# Designing a nanobody against polyhydroxyalkanoic acid synthase

Our target was polyhydroxyalkanoic acid synthase from Alphaproteobacteria.

Target sequence: MSNPLVIDIPHKLDRAEVRRRMAAKVGDLPKHIPGGMAEVRSSWPSEDRMNVVVSAMGQDVVCDLDVQDHLVRVSLVLPPLLGMMSGMIEAVVRERGRSVLEDKRKD

Starting nanobody, numbered sequentially along the chain: QVQLQESGGGLVQAGGSLRLSCAASGSTSGIAFRGWYRQAPGKQRELVAVINSRGAAYADSVKGRFTISRDNAKNTVYLQMDSLRPEDTAVYYCNAIEESSGPKFYWGQGTQVTVSS

Every structure here was computed, and every verdict on binding comes from a prediction of the interface rather than a measurement.

## 1. S101R

Honestly, the S101R mutant looked like a wash in predicted binding. Position 101 sat in the nanobody's CDR3 loop, where neither serine nor the long, positively charged arginine kept hold of the target. Elsewhere, binder F105 reached target G35, while binder Q44 let go of target M37. The starting design remained our reference, the one each candidate had to beat.

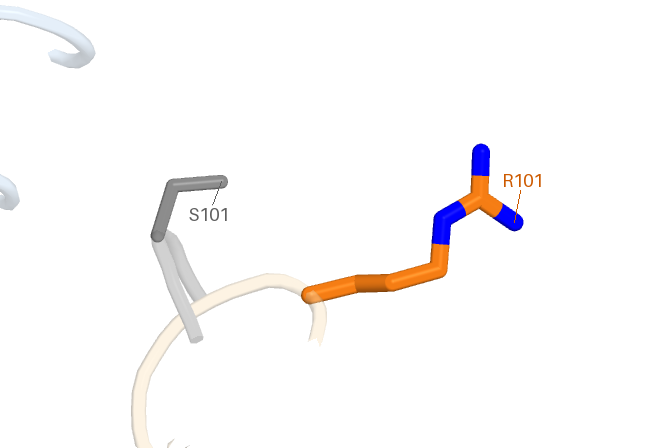
S101R is shown with the old binder laid onto the new pose, the old side chain gray and the new one orange; target residues, blue in these close-ups, are too distant to be drawn here. Throughout, dashed lines are the polar contacts of just the one model drawn; the text counts only contacts that most of the models share.

## 2. G102F

In silico, the G102F variant's affinity improved over the reference. This CDR3 glycine had made no lasting contact, whereas phenylalanine lay against E95 on a target helix, plausibly using the carbon stretch of the glutamate side chain. Binder V50 and I97 also gained target M85, and binder S101 gained target A91, although binder Q44 lost target M37. The ring may have helped seat the whole loop. This candidate became the reference.

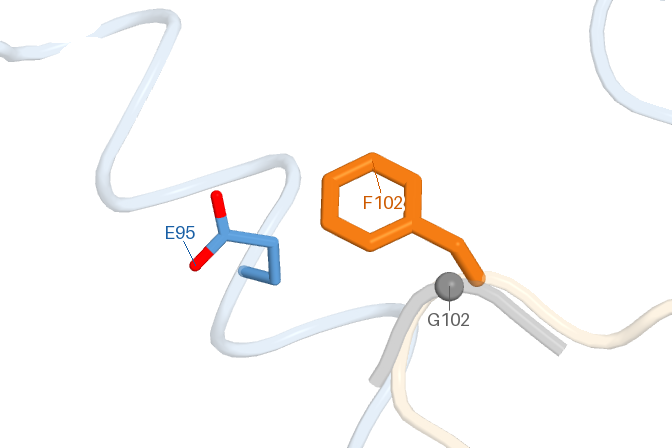
G102F is shown with target E95.

## 3. F33K+R54W

For this binder, F33K+R54W was predicted to hinder binding severely, and no reliable bound structure emerged. In CDR1, F33 had rested against target M84, M85 and M88, while R54 in CDR2 had made no consistent contact. Putting a charged lysine among those greasy methionines was the likelier problem, but the tryptophan came with it, so we could not separate the two. Neither was kept.

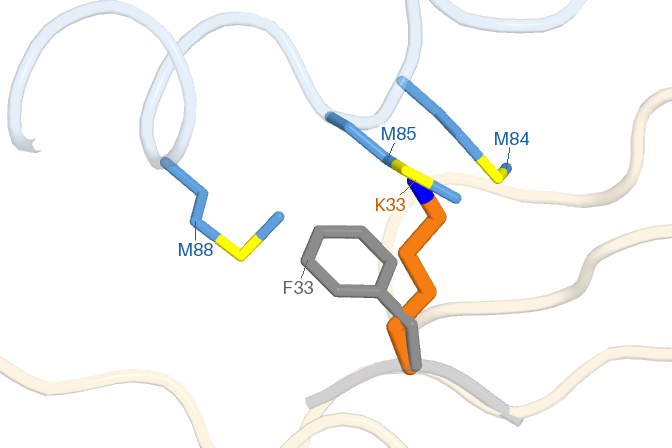
F33K is shown with target M84, M85 and M88, with the variant laid onto the earlier design's pose.

## 4. S100W+F105W

Against the target, the S100W+F105W form was predicted to perform worse than the reference. Both mutations were in CDR3. S100 had only grazed target M88 and V92, and tryptophan there found no stable partner. W105 kept the phenylalanine's contact with target P34 and added target M57. Meanwhile, binder S101 came away from target A91 and E95. The extra bulk may have shifted the loop off the helix, and we kept the reference.

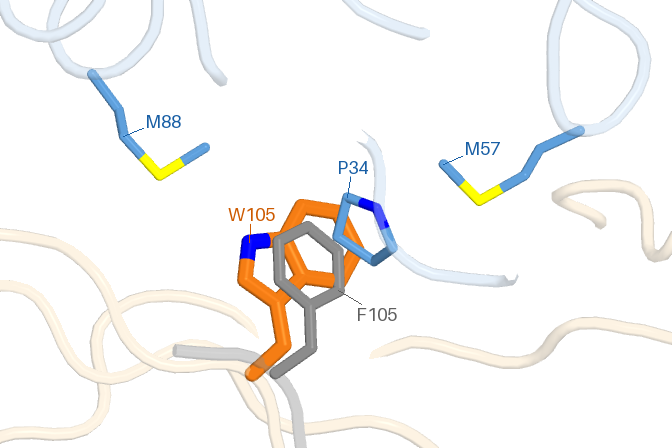
F105W is shown with target P34, M57 and M88.

## 5. I97L+S100E

Our model suggested that I97L+S100E badly hindered recognition of the target, leaving no trustworthy arrangement of the complex. In CDR3, I97 had nestled against target M85 and M88, and S100 had brushed target M88 and V92. Leucine branches differently from isoleucine, and glutamate brings a charge toward a nonpolar patch. Either could have spoiled the fit, and both were discarded.

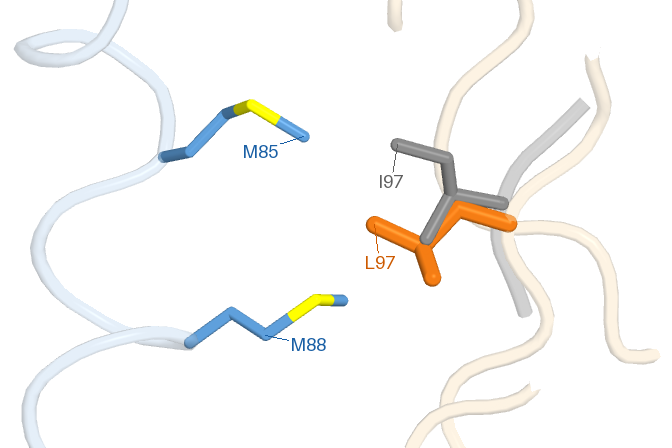
I97L is shown with target M85 and M88.

## 6. F33Y+S101Y

The F33Y+S101Y variant was one to drop, since it was predicted to bind the target worse. Y33 held on to target M85 and M88 but lost M84, while Y101 touched target A91 and E95 just as serine had. Binder F102 picked up target R96, but binder I97 lost target M85. Perhaps the added hydroxyl at 33 sat poorly among the methionines, though this pair did not isolate that effect.

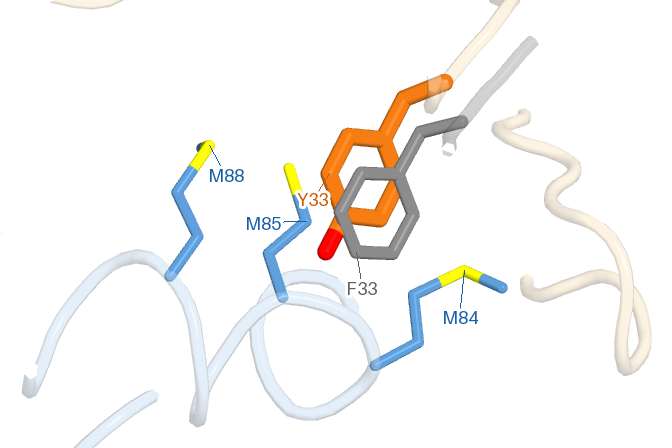
F33Y is shown with target M84, M85 and M88.

## 7. I97F

Honestly, the I97F mutant looked like a big step backward in predicted binding. Where isoleucine had fitted against target M85 and M88, phenylalanine gave no dependable complex to inspect. Both side chains are hydrophobic, so shape probably mattered: this spot may need isoleucine's particular branching, which would also fit the poor showing of the pair containing I97L. The reference stayed as it was.

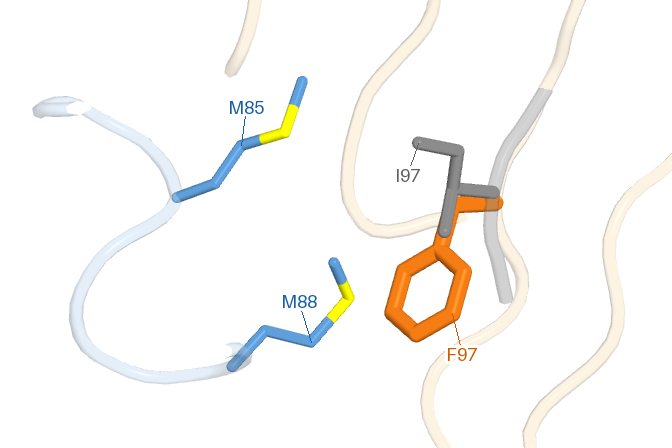
I97F is shown with target M85 and M88, with the variant laid onto the earlier design's pose.

## 8. E99A+S101P

In silico, the E99A+S101P variant's affinity rose above that of the reference. The partners of these CDR3 positions did not change: 99 still met target M88, and 101 still met target A91 and E95. The contacts therefore did not explain the gain. Alanine removed a charge beside a methionine, and proline may have stiffened the loop in a useful shape, but neither could take the credit alone. We carried both forward alongside G102F.

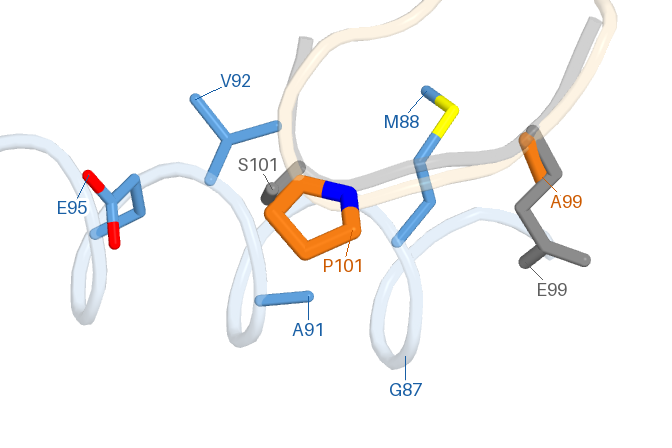
S101P and E99A are shown with target G87, M88, A91, V92 and E95.

## 9. V50P

For this binder, V50P was predicted to help binding. In CDR2, valine had touched target M84 and M85. Proline kept M84 and exchanged M85 for L81, on a neighboring stretch of target helix. Its compact nonpolar ring may have suited the surface between L81 and M84 better. This candidate became the reference, now carrying V50P+E99A+S101P+G102F.

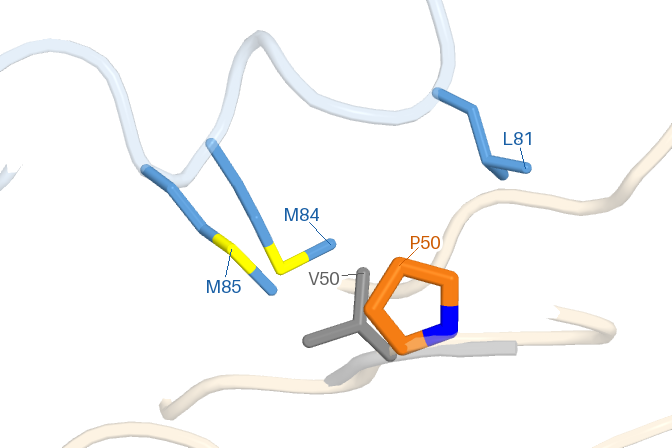
V50P is shown with target L81, M84 and M85.

## 10. N52I

Against the target, the N52I form performed worse than the reference in the prediction. You might expect isoleucine to suit a methionine better than asparagine does, and this CDR2 position did stay in contact with target M84. But binder F33 lost its own contact with M84, suggesting that the branched side chain had crowded a useful neighbor. We kept asparagine.

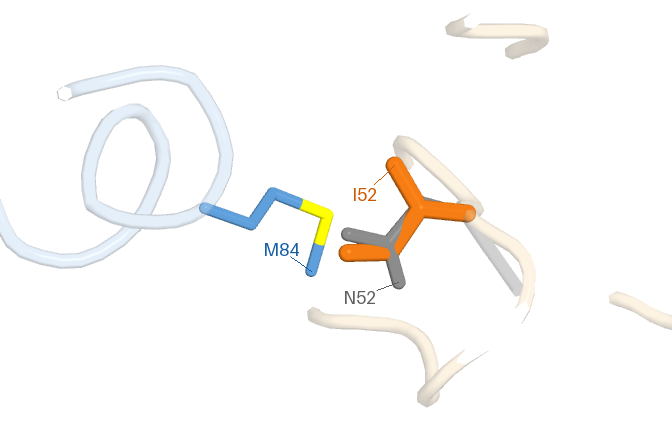
N52I is shown with target M84.

## 11. P103Y

Our model suggested that P103Y hindered recognition of the target. The CDR3 proline had leaned on target M88 and V92, whereas tyrosine met M88 and A91. Binder F102 gained target A91 and V92, and binder P50 gained target M85. In exchange, binder F33 and A99 both lost target M88, and binder I97 lost target M85. The new contacts apparently did not make up for disturbing the methionine patch, so proline stayed.

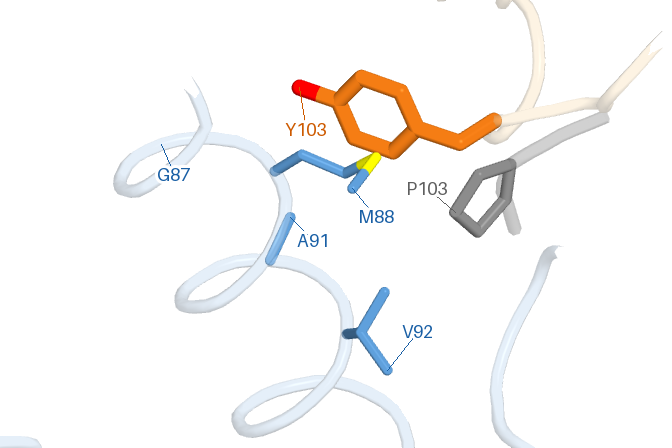
P103Y is shown with target G87, M88, A91 and V92.

## 12. S100L

The S100L variant was another to set aside, with weaker predicted binding. Serine's light touch on target M88 and V92 gave way to a leucine with no persistent contact, and binder P101 lifted off target A91 and E95. We had seen the same loss at 101 with S100W+F105W. Here a single mutation produced it, suggesting that the loop needed a small residue at 100 to lie against the helix.

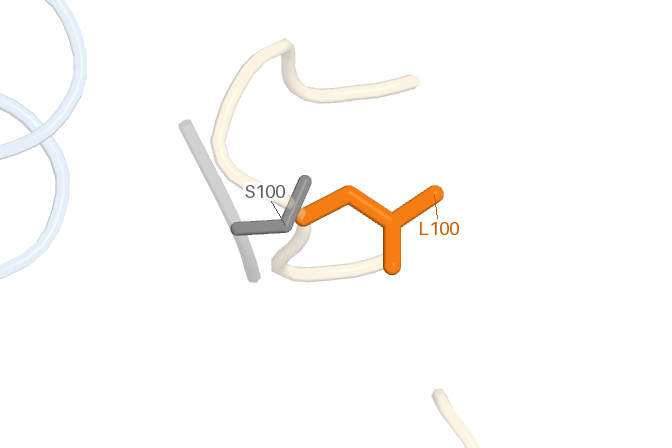
S100L is shown, with no target residue near enough to be drawn.

## 13. N52F

Honestly, the N52F mutant looked like a major setback for predicted binding. Phenylalanine kept asparagine's contact with target M84 and even added target M85. Yet binder F33 again lost M84, as it had with N52I. A larger side chain at 52 seemed to compete with F33 for the same surface, so touching more of the target brought no benefit. The reference was unchanged.

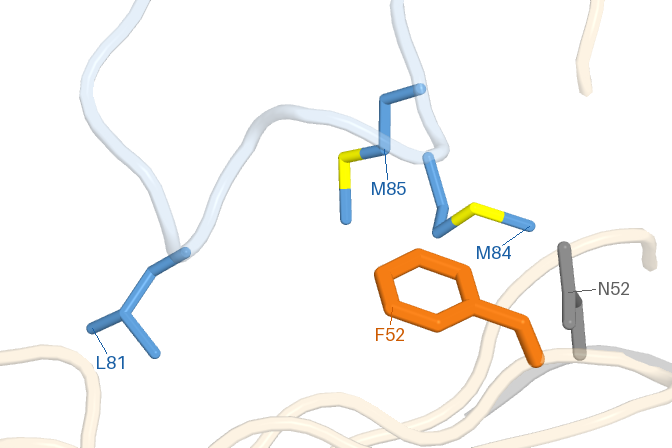
N52F is shown with target L81, M84 and M85.

## 14. I51L

In silico, the I51L variant's affinity was on par with the reference. Isoleucine and leucine at this CDR2 position each made only glancing contact with target M84. With so little of the side chain involved, moving its branch point probably changed little that the target could feel. We did not carry it forward.

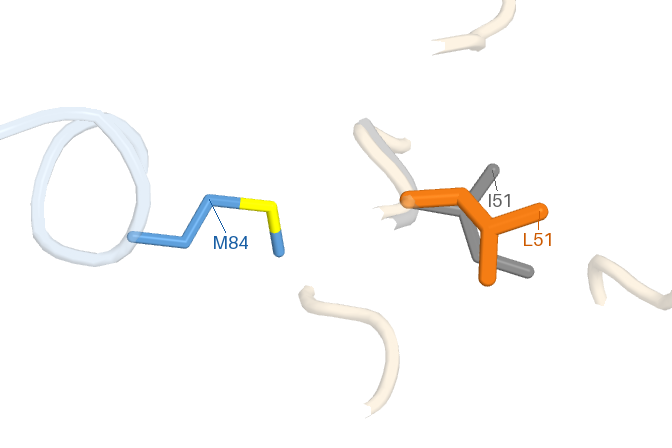
I51L is shown with target M84.

## 15. F105M

For this binder, F105M was predicted to be about neutral for binding. Methionine preserved the phenylalanine's contact with P34 in a target loop and also reached target M57, as tryptophan had earlier. A flexible nonpolar chain could apparently stand in for the ring, though the added contact brought no clear advantage. F105 stayed in the reference.

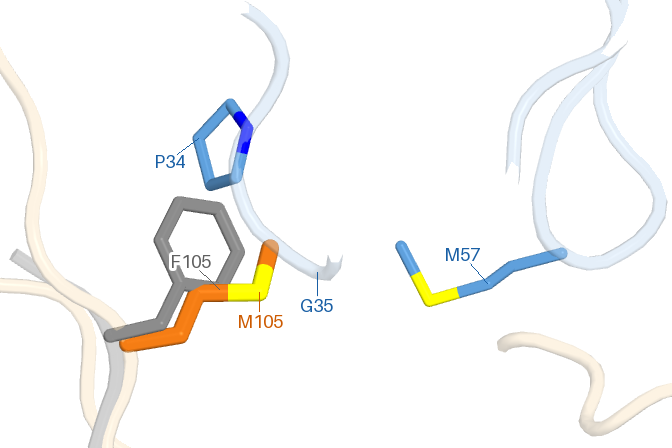
F105M is shown with target P34, G35 and M57.

## 16. N52G

Against the target, the N52G form was predicted to perform on a par with the reference. Removing the side chain left only a faint contact with target M84, but this time binder F33 kept its hold there. Taken with N52I and N52F, this suggested that leaving room at 52 mattered more than asparagine's own contact. We retained N52.

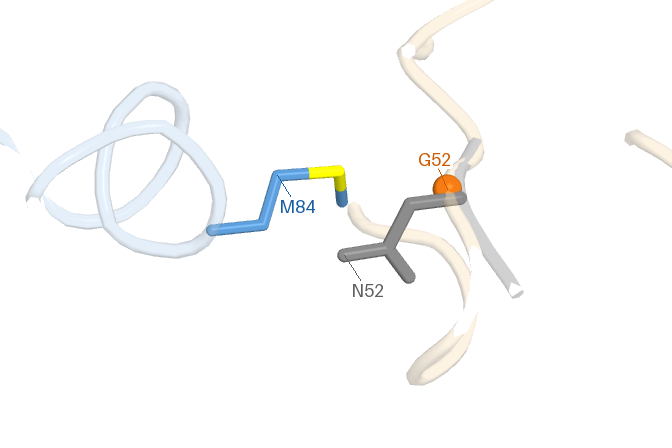
N52G is shown with target M84.

## What the predictions favored

The best design overall was V50P+E99A+S101P+G102F, with a confidently modelled interface and far better predicted binding than the start.

Final sequence: QVQLQESGGGLVQAGGSLRLSCAASGSTSGIAFRGWYRQAPGKQRELVAPINSRGAAYADSVKGRFTISRDNAKNTVYLQMDSLRPEDTAVYYCNAIEASPFPKFYWGQGTQVTVSS

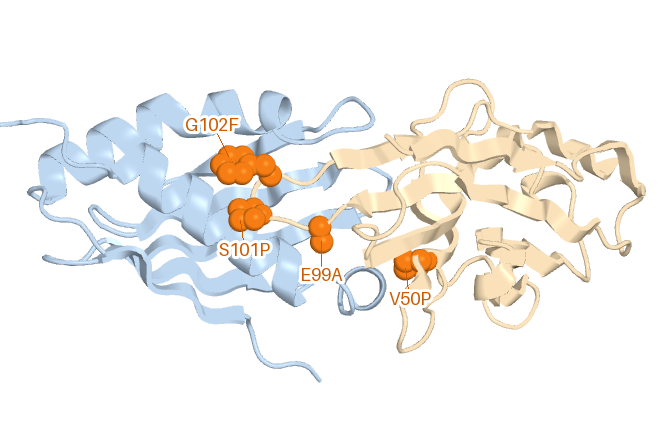
The whole final complex is shown with the target pale blue, the binder pale orange and the side chains that differ from the start as orange spheres.

The predictions favored a closely fitted, nonpolar surface over target L81, M84, M85 and M88. On the binder, that meant phenylalanine at 33, isoleucine at 97 and a compact proline at 50. Along the target helix from M88 through A91 and V92 to E95, they favored A99 and P101, tested only as a pair, with an aromatic ring at 102 and proline at 103.

The target's loops supplied the rest of the modelled interface. Binder Y37 and W107 met target M57, with W107 also touching target G35. Binder L47 formed a backbone hydrogen bond with target M57 and rested against target L81. None of these framework positions was varied. Beside target P34, either phenylalanine or methionine served at binder position 105.

Above all, the predictions argued against extra bulk at binder positions 52, 97, 100 and 103. Candidates that put a charge near the methionines also fared very poorly, though always with a second mutation present. What this target appeared to want was nonpolar side chains of the right size, placed so that F33 and I97 stayed on the methionines and CDR3 stayed on the helix.